Q: The target is a cupin type-2 domain-containing protein from Gluconobacter wancherniae: MRALFVSIVALSAPALAHAQHLDASKVSVIHPKSGVDMQELLGQGAALNSARQSIARFSIAPGTEYPESYNRASEEIFIVIAGRGTVWLDGKAQSLNTGDLVKIAPGVRHKVRADANVALSFYAISAPPFRPDDYVQTH

The starting design is a nanobody: QVQLVESGGGLVRTGGSLRLSCAASGSGVSIWLVKWYRQAPGLQREWIATILNEDYTKYASSVEGRFTGSRENEETVYLYLNNLEPEDTAVYYCEVFLRPTWQWYWGQGTQVTVSS

Folding the sequences together gives this model.
């Protein structure tokens, strides 16, 4: 009589409990402001847990503006994935087109607006990760 | 709708202890970060603590070593007030950032009174 022994050693490791792949279509959409959709994709306590950076996906309805803010410590990058709009960096306007990147240094005031007739979608990447106490609304 | 309720205030003698509670109510919300403040009569509101997790806690020098923040669960956090002095008499407030609302919320405050 032989018993089959299966050793499962690596399955109890804490690192194996964290997802390494994400189907973003299954991530809840939140609405930090009317006309603004956001998905928290990666970061501390996000769908993909990370202590090194954060990634959110934004969709801004036509003609809608996300209010001005800055980050105390984090560098933020926008990667425009669809549509058109405008970003202001310390009050200076810059047109946004699909495929554009924006680098936003710590302390730089920024706001973004979708064009009047087309939505604007982008990834927002922050390193260090977004934290609420690093985020300062100026309006 | 989301509501934030502080509790646990009261009257205590010098040297006593209290546990303040900050609880978020609402469908599916969780506290990501809590800040604690207090406002003594006639003074400006004073920041006293920021608690994100066990590795990120900050305290004002006036309370460090006496006050300790902790998390009970996703919706409730505590502030332990130890070795209380009459100068700690104030209304205590929590300000929290919630998931999934992605907003800051203030509680209504809880009174702490420390008698001689």

How does it sit on the target?

A: The structures and binding outcomes are all computed, not measured. Numbering is sequential along each chain, not by an antibody scheme.

The binder's Trp32 and Leu33 in CDR1, with Phe97 and Trp104 in CDR3, gather around target Pro132. Binder Tyr56 in CDR2 hydrogen-bonds to target Arg131, while binder Arg99 and Trp102 reach the area around target Glu40. Each step starts from the baseline, the best design so far.

Q: What does changing binder glutamine 103 to isoleucine do?

A: Gln103, in CDR3, only grazes target Pro32. Predicted affinity is lower after the replacement. Isoleucine finds no lasting contact, and binder Trp102 loses its packing against target Pro32, so the cost may come from disturbing that neighbour.

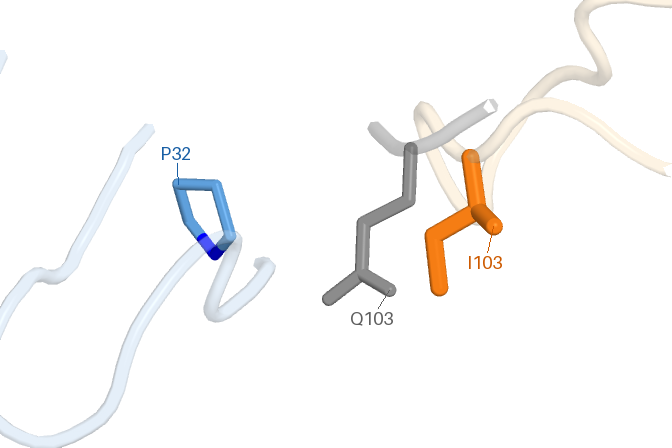
Glutamine 103 to isoleucine, with the old side chain gray, the new one orange and target Pro32 blue. Throughout, dashed lines are the polar contacts of just the one model drawn; the text goes by what most predictions agree on, which may be fewer bonds.

Q: And binder phenylalanine 97 to leucine?

A: Phe97 rests against target Phe130 and Pro132. The variant is predicted to bind far worse and cannot be placed reliably. Leucine is still hydrophobic, but probably cannot reproduce the ring's broad, flat surface.

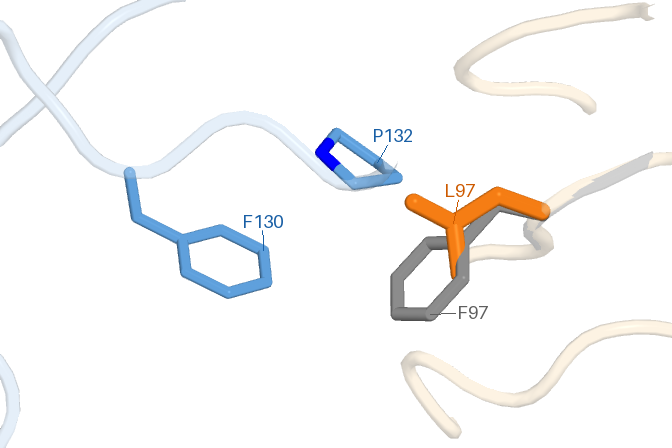
Phenylalanine 97 to leucine, with target Phe130 and Pro132.

Q: What about binder arginine 99 to asparagine?

A: This CDR3 arginine forms a salt bridge with target Glu40 and a hydrogen bond to the backbone of target Gln44. The replacement is predicted to weaken binding greatly. No dependable pose emerges, plausibly because asparagine lacks both the charge and the reach.

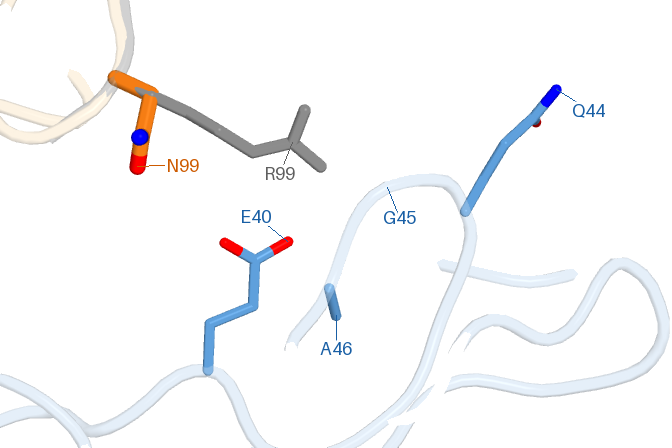
Arginine 99 to asparagine, with target Glu40, Gln44, Gly45 and Ala46.

Q: And binder arginine 99 to proline?

A: The same links to target Glu40 and Gln44 are involved. Predicted affinity is much lower, and the pose is uncertain. Proline can make neither link and may also constrain the loop.

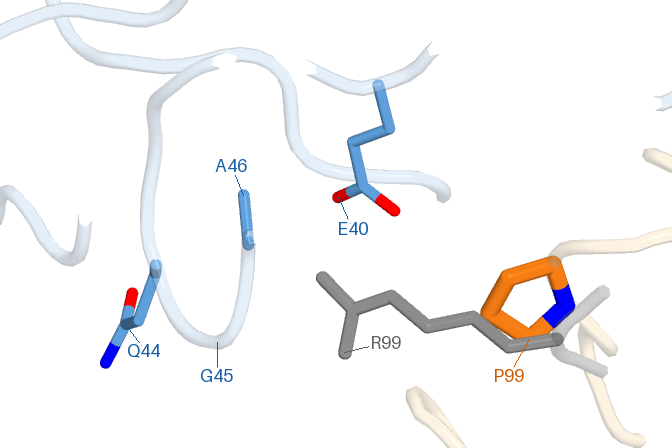
Arginine 99 to proline, with target Glu40, Gln44, Gly45 and Ala46.

Q: How does binder phenylalanine 97 to isoleucine fare?

A: With isoleucine replacing the ring against target Phe130 and Pro132, the design is predicted to bind much worse. Its placement is unclear; like leucine, isoleucine probably has an unsuitable shape.

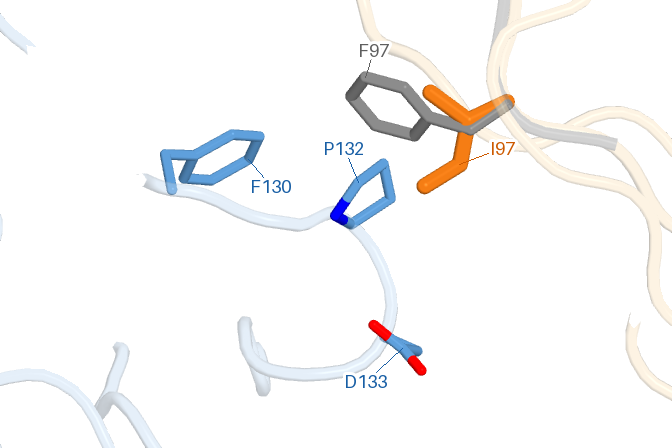
Phenylalanine 97 to isoleucine, with target Phe130, Pro132 and Asp133.

Q: What happens with binder tryptophan 32 to leucine?

A: Trp32 also lies against target Phe130 and Pro132. This step is predicted to weaken binding. There is no trustworthy pose to inspect, but leucine may cover those two rings less well than an aromatic side chain.

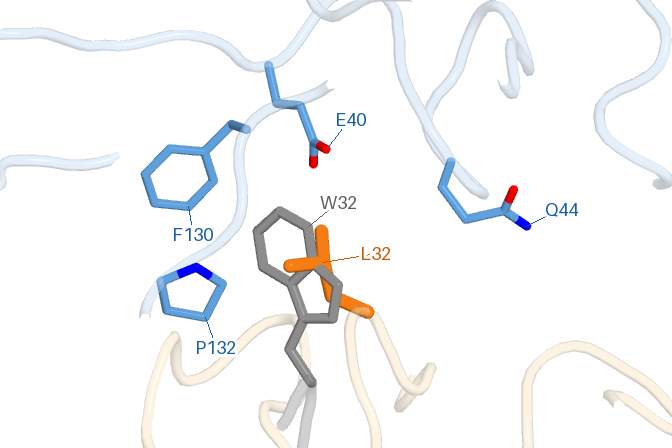
Tryptophan 32 to leucine, with target Glu40, Gln44, Phe130 and Pro132.

Q: And binder phenylalanine 97 to glutamate?

A: This puts a charge where the ring meets target Phe130 and Pro132. Predicted affinity is far lower, with no settled pose. Burying a carboxylate against nonpolar side chains is likely costly.

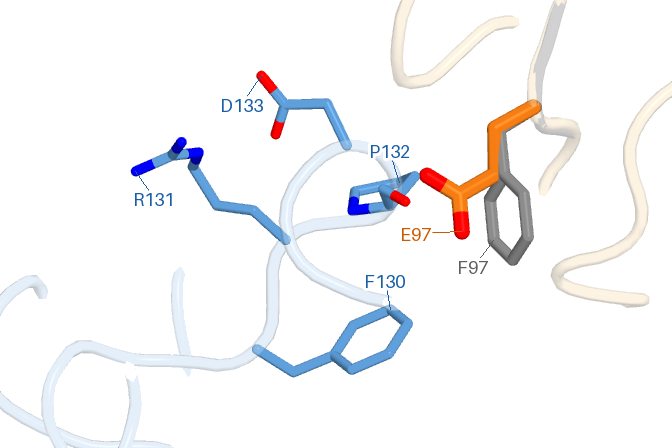
Phenylalanine 97 to glutamate, with target Phe130, Arg131, Pro132 and Asp133.

Q: What about binder phenylalanine 97 to tyrosine?

A: The ring touching target Phe130 and Pro132 gains a hydroxyl. The variant is predicted to bind far worse, and its position is unresolved. Aromatic character alone seems insufficient: the hydroxyl may lack room or a hydrogen-bond partner.

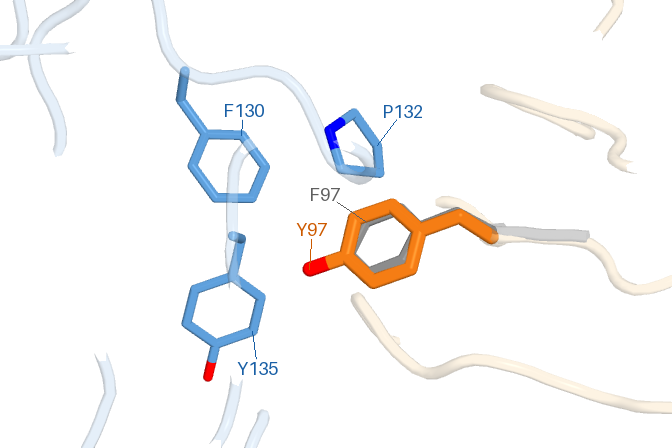
Phenylalanine 97 to tyrosine, with target Phe130, Pro132 and Tyr135.

Q: And binder tryptophan 32 to phenylalanine?

A: A smaller aromatic replaces the one against target Phe130 and Pro132. Predicted affinity is higher, and this becomes the baseline. Phe32 keeps both contacts, and binder Leu52 now packs against target Arg131. The smaller ring may let the neighbouring surfaces settle closer.

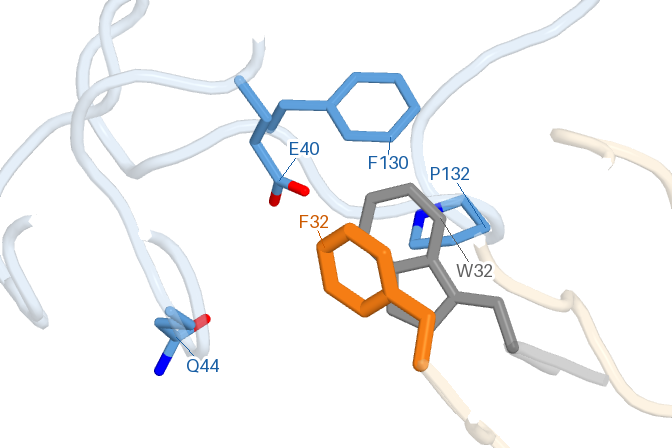
Tryptophan 32 to phenylalanine, with target Glu40, Gln44, Phe130 and Pro132.

Q: What does binder proline 100 to glutamate do?

A: Pro100, in CDR3, just brushes target Ile30. The replacement is predicted to strengthen binding, so Glu100 joins Phe32 in the baseline. It touches Ile30 just as lightly, while binder Arg99 loses packing against target Glu40 but retains the salt bridge. These contacts do not explain the gain; removing proline might relax the loop.

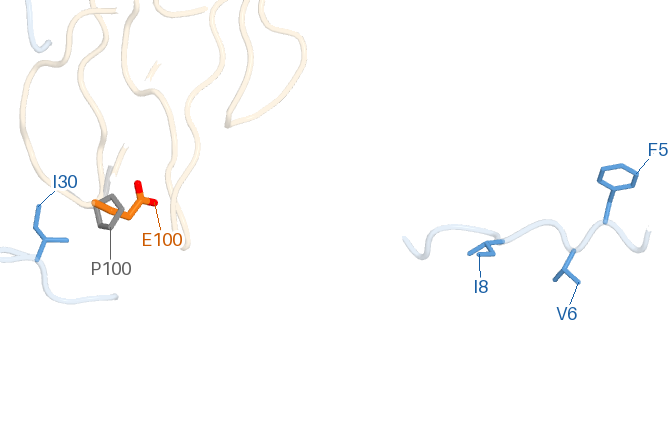
Proline 100 to glutamate, with target Phe5, Val6, Ile8 and Ile30.

Q: How about binder tryptophan 102 to leucine?

A: Trp102, in CDR3, spans target Ile30, Pro32, Met38, Glu40 and Phe130. Predicted affinity is much lower than the baseline's. Leucine holds only target Pro32 and Met38, though binder Glu100 now rests on target Ile30. Leucine appears too small for this wide patch.

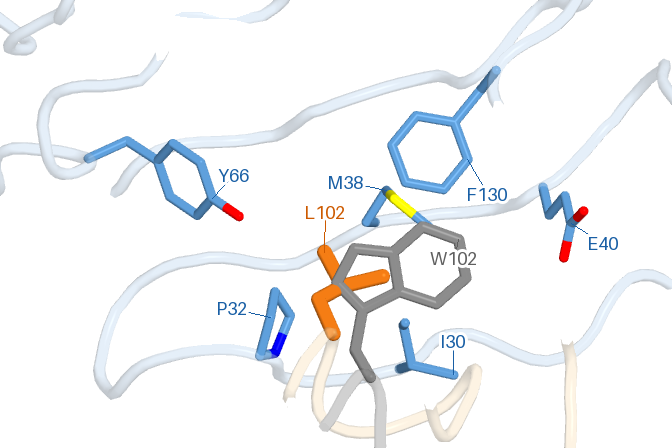
Tryptophan 102 to leucine, with target Ile30, Pro32, Met38, Glu40, Tyr66 and Phe130.

Q: And binder phenylalanine 97 to methionine?

A: In this baseline, Phe97 sits against target Pro132. The step is predicted to weaken binding sharply, leaving the pose in doubt. Even a flexible hydrophobic chain seems unable to mimic the ring.

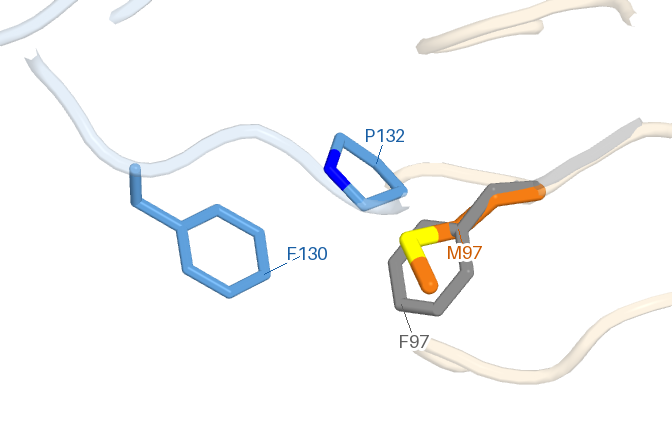
Phenylalanine 97 to methionine, with target Phe130 and Pro132.

Q: What does binder phenylalanine 97 to leucine do on this baseline?

A: It again removes the ring beside target Pro132, and the design is again predicted to bind far worse, without a reliable placement. The retained replacements apparently do not ease the need for phenylalanine.

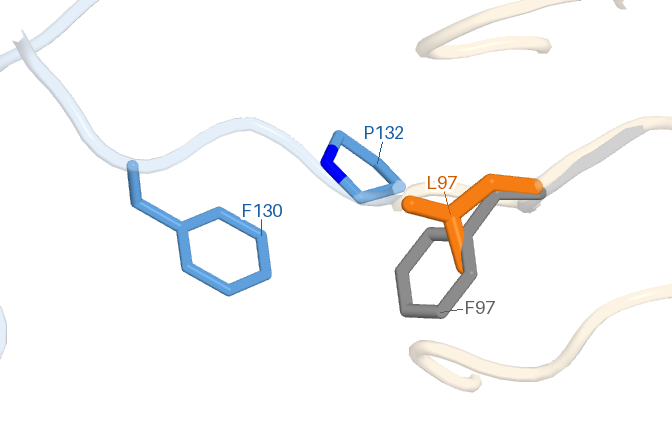
Phenylalanine 97 to leucine, with target Phe130 and Pro132.

Q: What about binder leucine 52 to aspartate?

A: Leu52, in CDR2, leans on target Gln44 and Arg131. Predicted affinity is far lower, and no clear pose results. Aspartate could in principle pair with arginine, but nonpolar packing seems to matter more here.

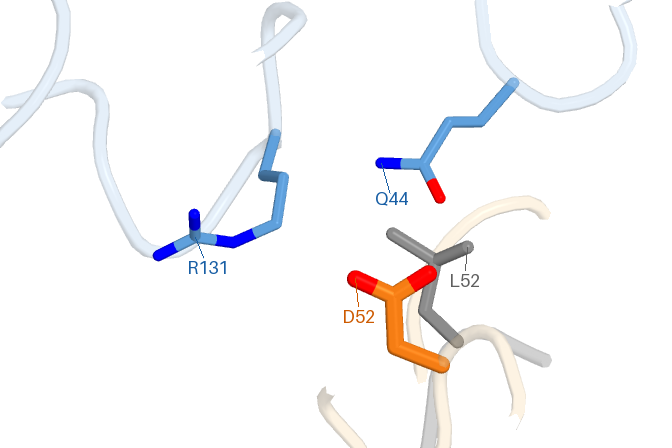
Leucine 52 to aspartate, with target Gln44 and Arg131.

Q: And binder phenylalanine 32 to aspartate?

A: Phe32 covers target Phe130 and Pro132. The variant is predicted to bind much worse, with uncertain placement. A short, charged side chain probably sacrifices the packing and is costly to strip of water.

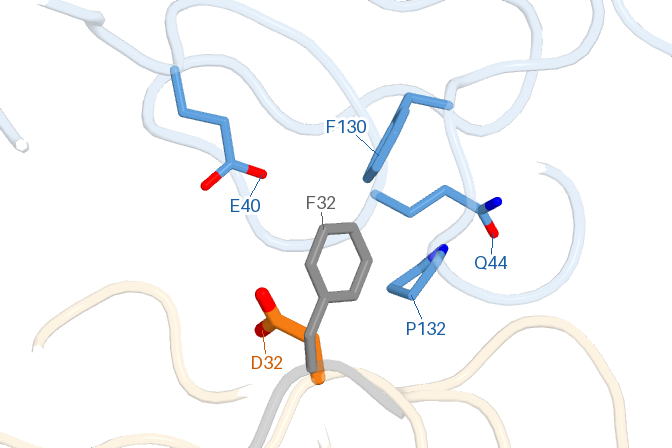
Phenylalanine 32 to aspartate, with target Glu40, Gln44, Phe130 and Pro132.

Q: How does binder glutamine 103 to glutamate fare?

A: Gln103 has no persistent target contact in this baseline. Predicted affinity is essentially unchanged, so glutamine stays. Glutamate only skims target Gln137, probably too lightly to matter.

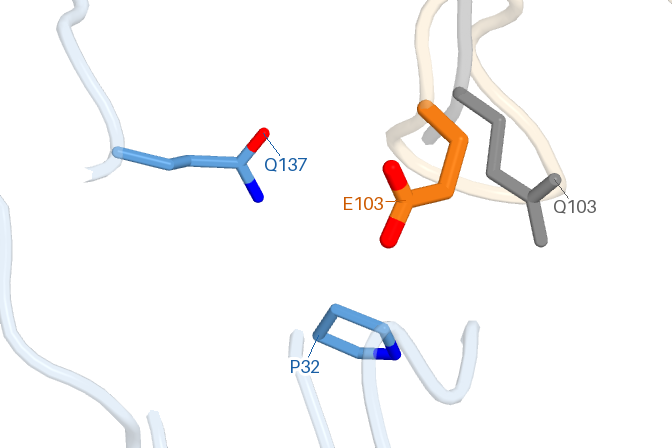
Glutamine 103 to glutamate, with target Pro32 and Gln137.

Q: Which design is best overall?

A: The one carrying tryptophan 32 to phenylalanine and proline 100 to glutamate: QVQLVESGGGLVRTGGSLRLSCAASGSGVSIFLVKWYRQAPGLQREWIATILNEDYTKYASSVEGRFTGSRENEETVYLYLNNLEPEDTAVYYCEVFLRETWQWYWGQGTQVTVSS

It is predicted to bind far better than the starting design, and its interface is modelled with confidence.

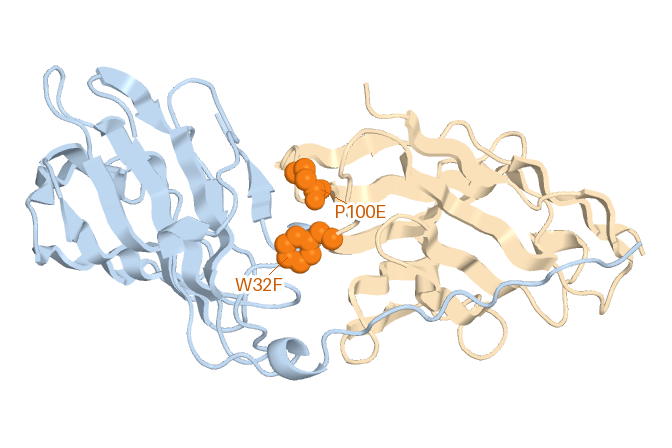
The final complex, with the target pale blue, the binder pale orange and the changed side chains, Phe32 and Glu100, as orange spheres.

Q: What does this target want from a binder?

A: The predictions favor closely fitted nonpolar packing around target Phe130 and Pro132. Phenylalanine does best of the residues tried at binder position 32, and far better than every alternative tried at 97, even tyrosine. They also favor binder Arg99 for its charge and reach toward target Glu40, the broad ring of binder Trp102, and nonpolar binder Leu52 against target Gln44 and Arg131. Binder Glu100 is preferred to proline, for unclear reasons.

Binder Leu33 and Trp104 add packing on target Pro132, binder Asn53 hydrogen-bonds to target Gln44, and binder Tyr56 to target Arg131 and Asp133, though no step tests these four.

On the binder, the predictions argue against acidic side chains at 32, 52 or 97, aliphatic substitutes for the rings at 32, 97 or 102, asparagine or proline at 99, and isoleucine at 103.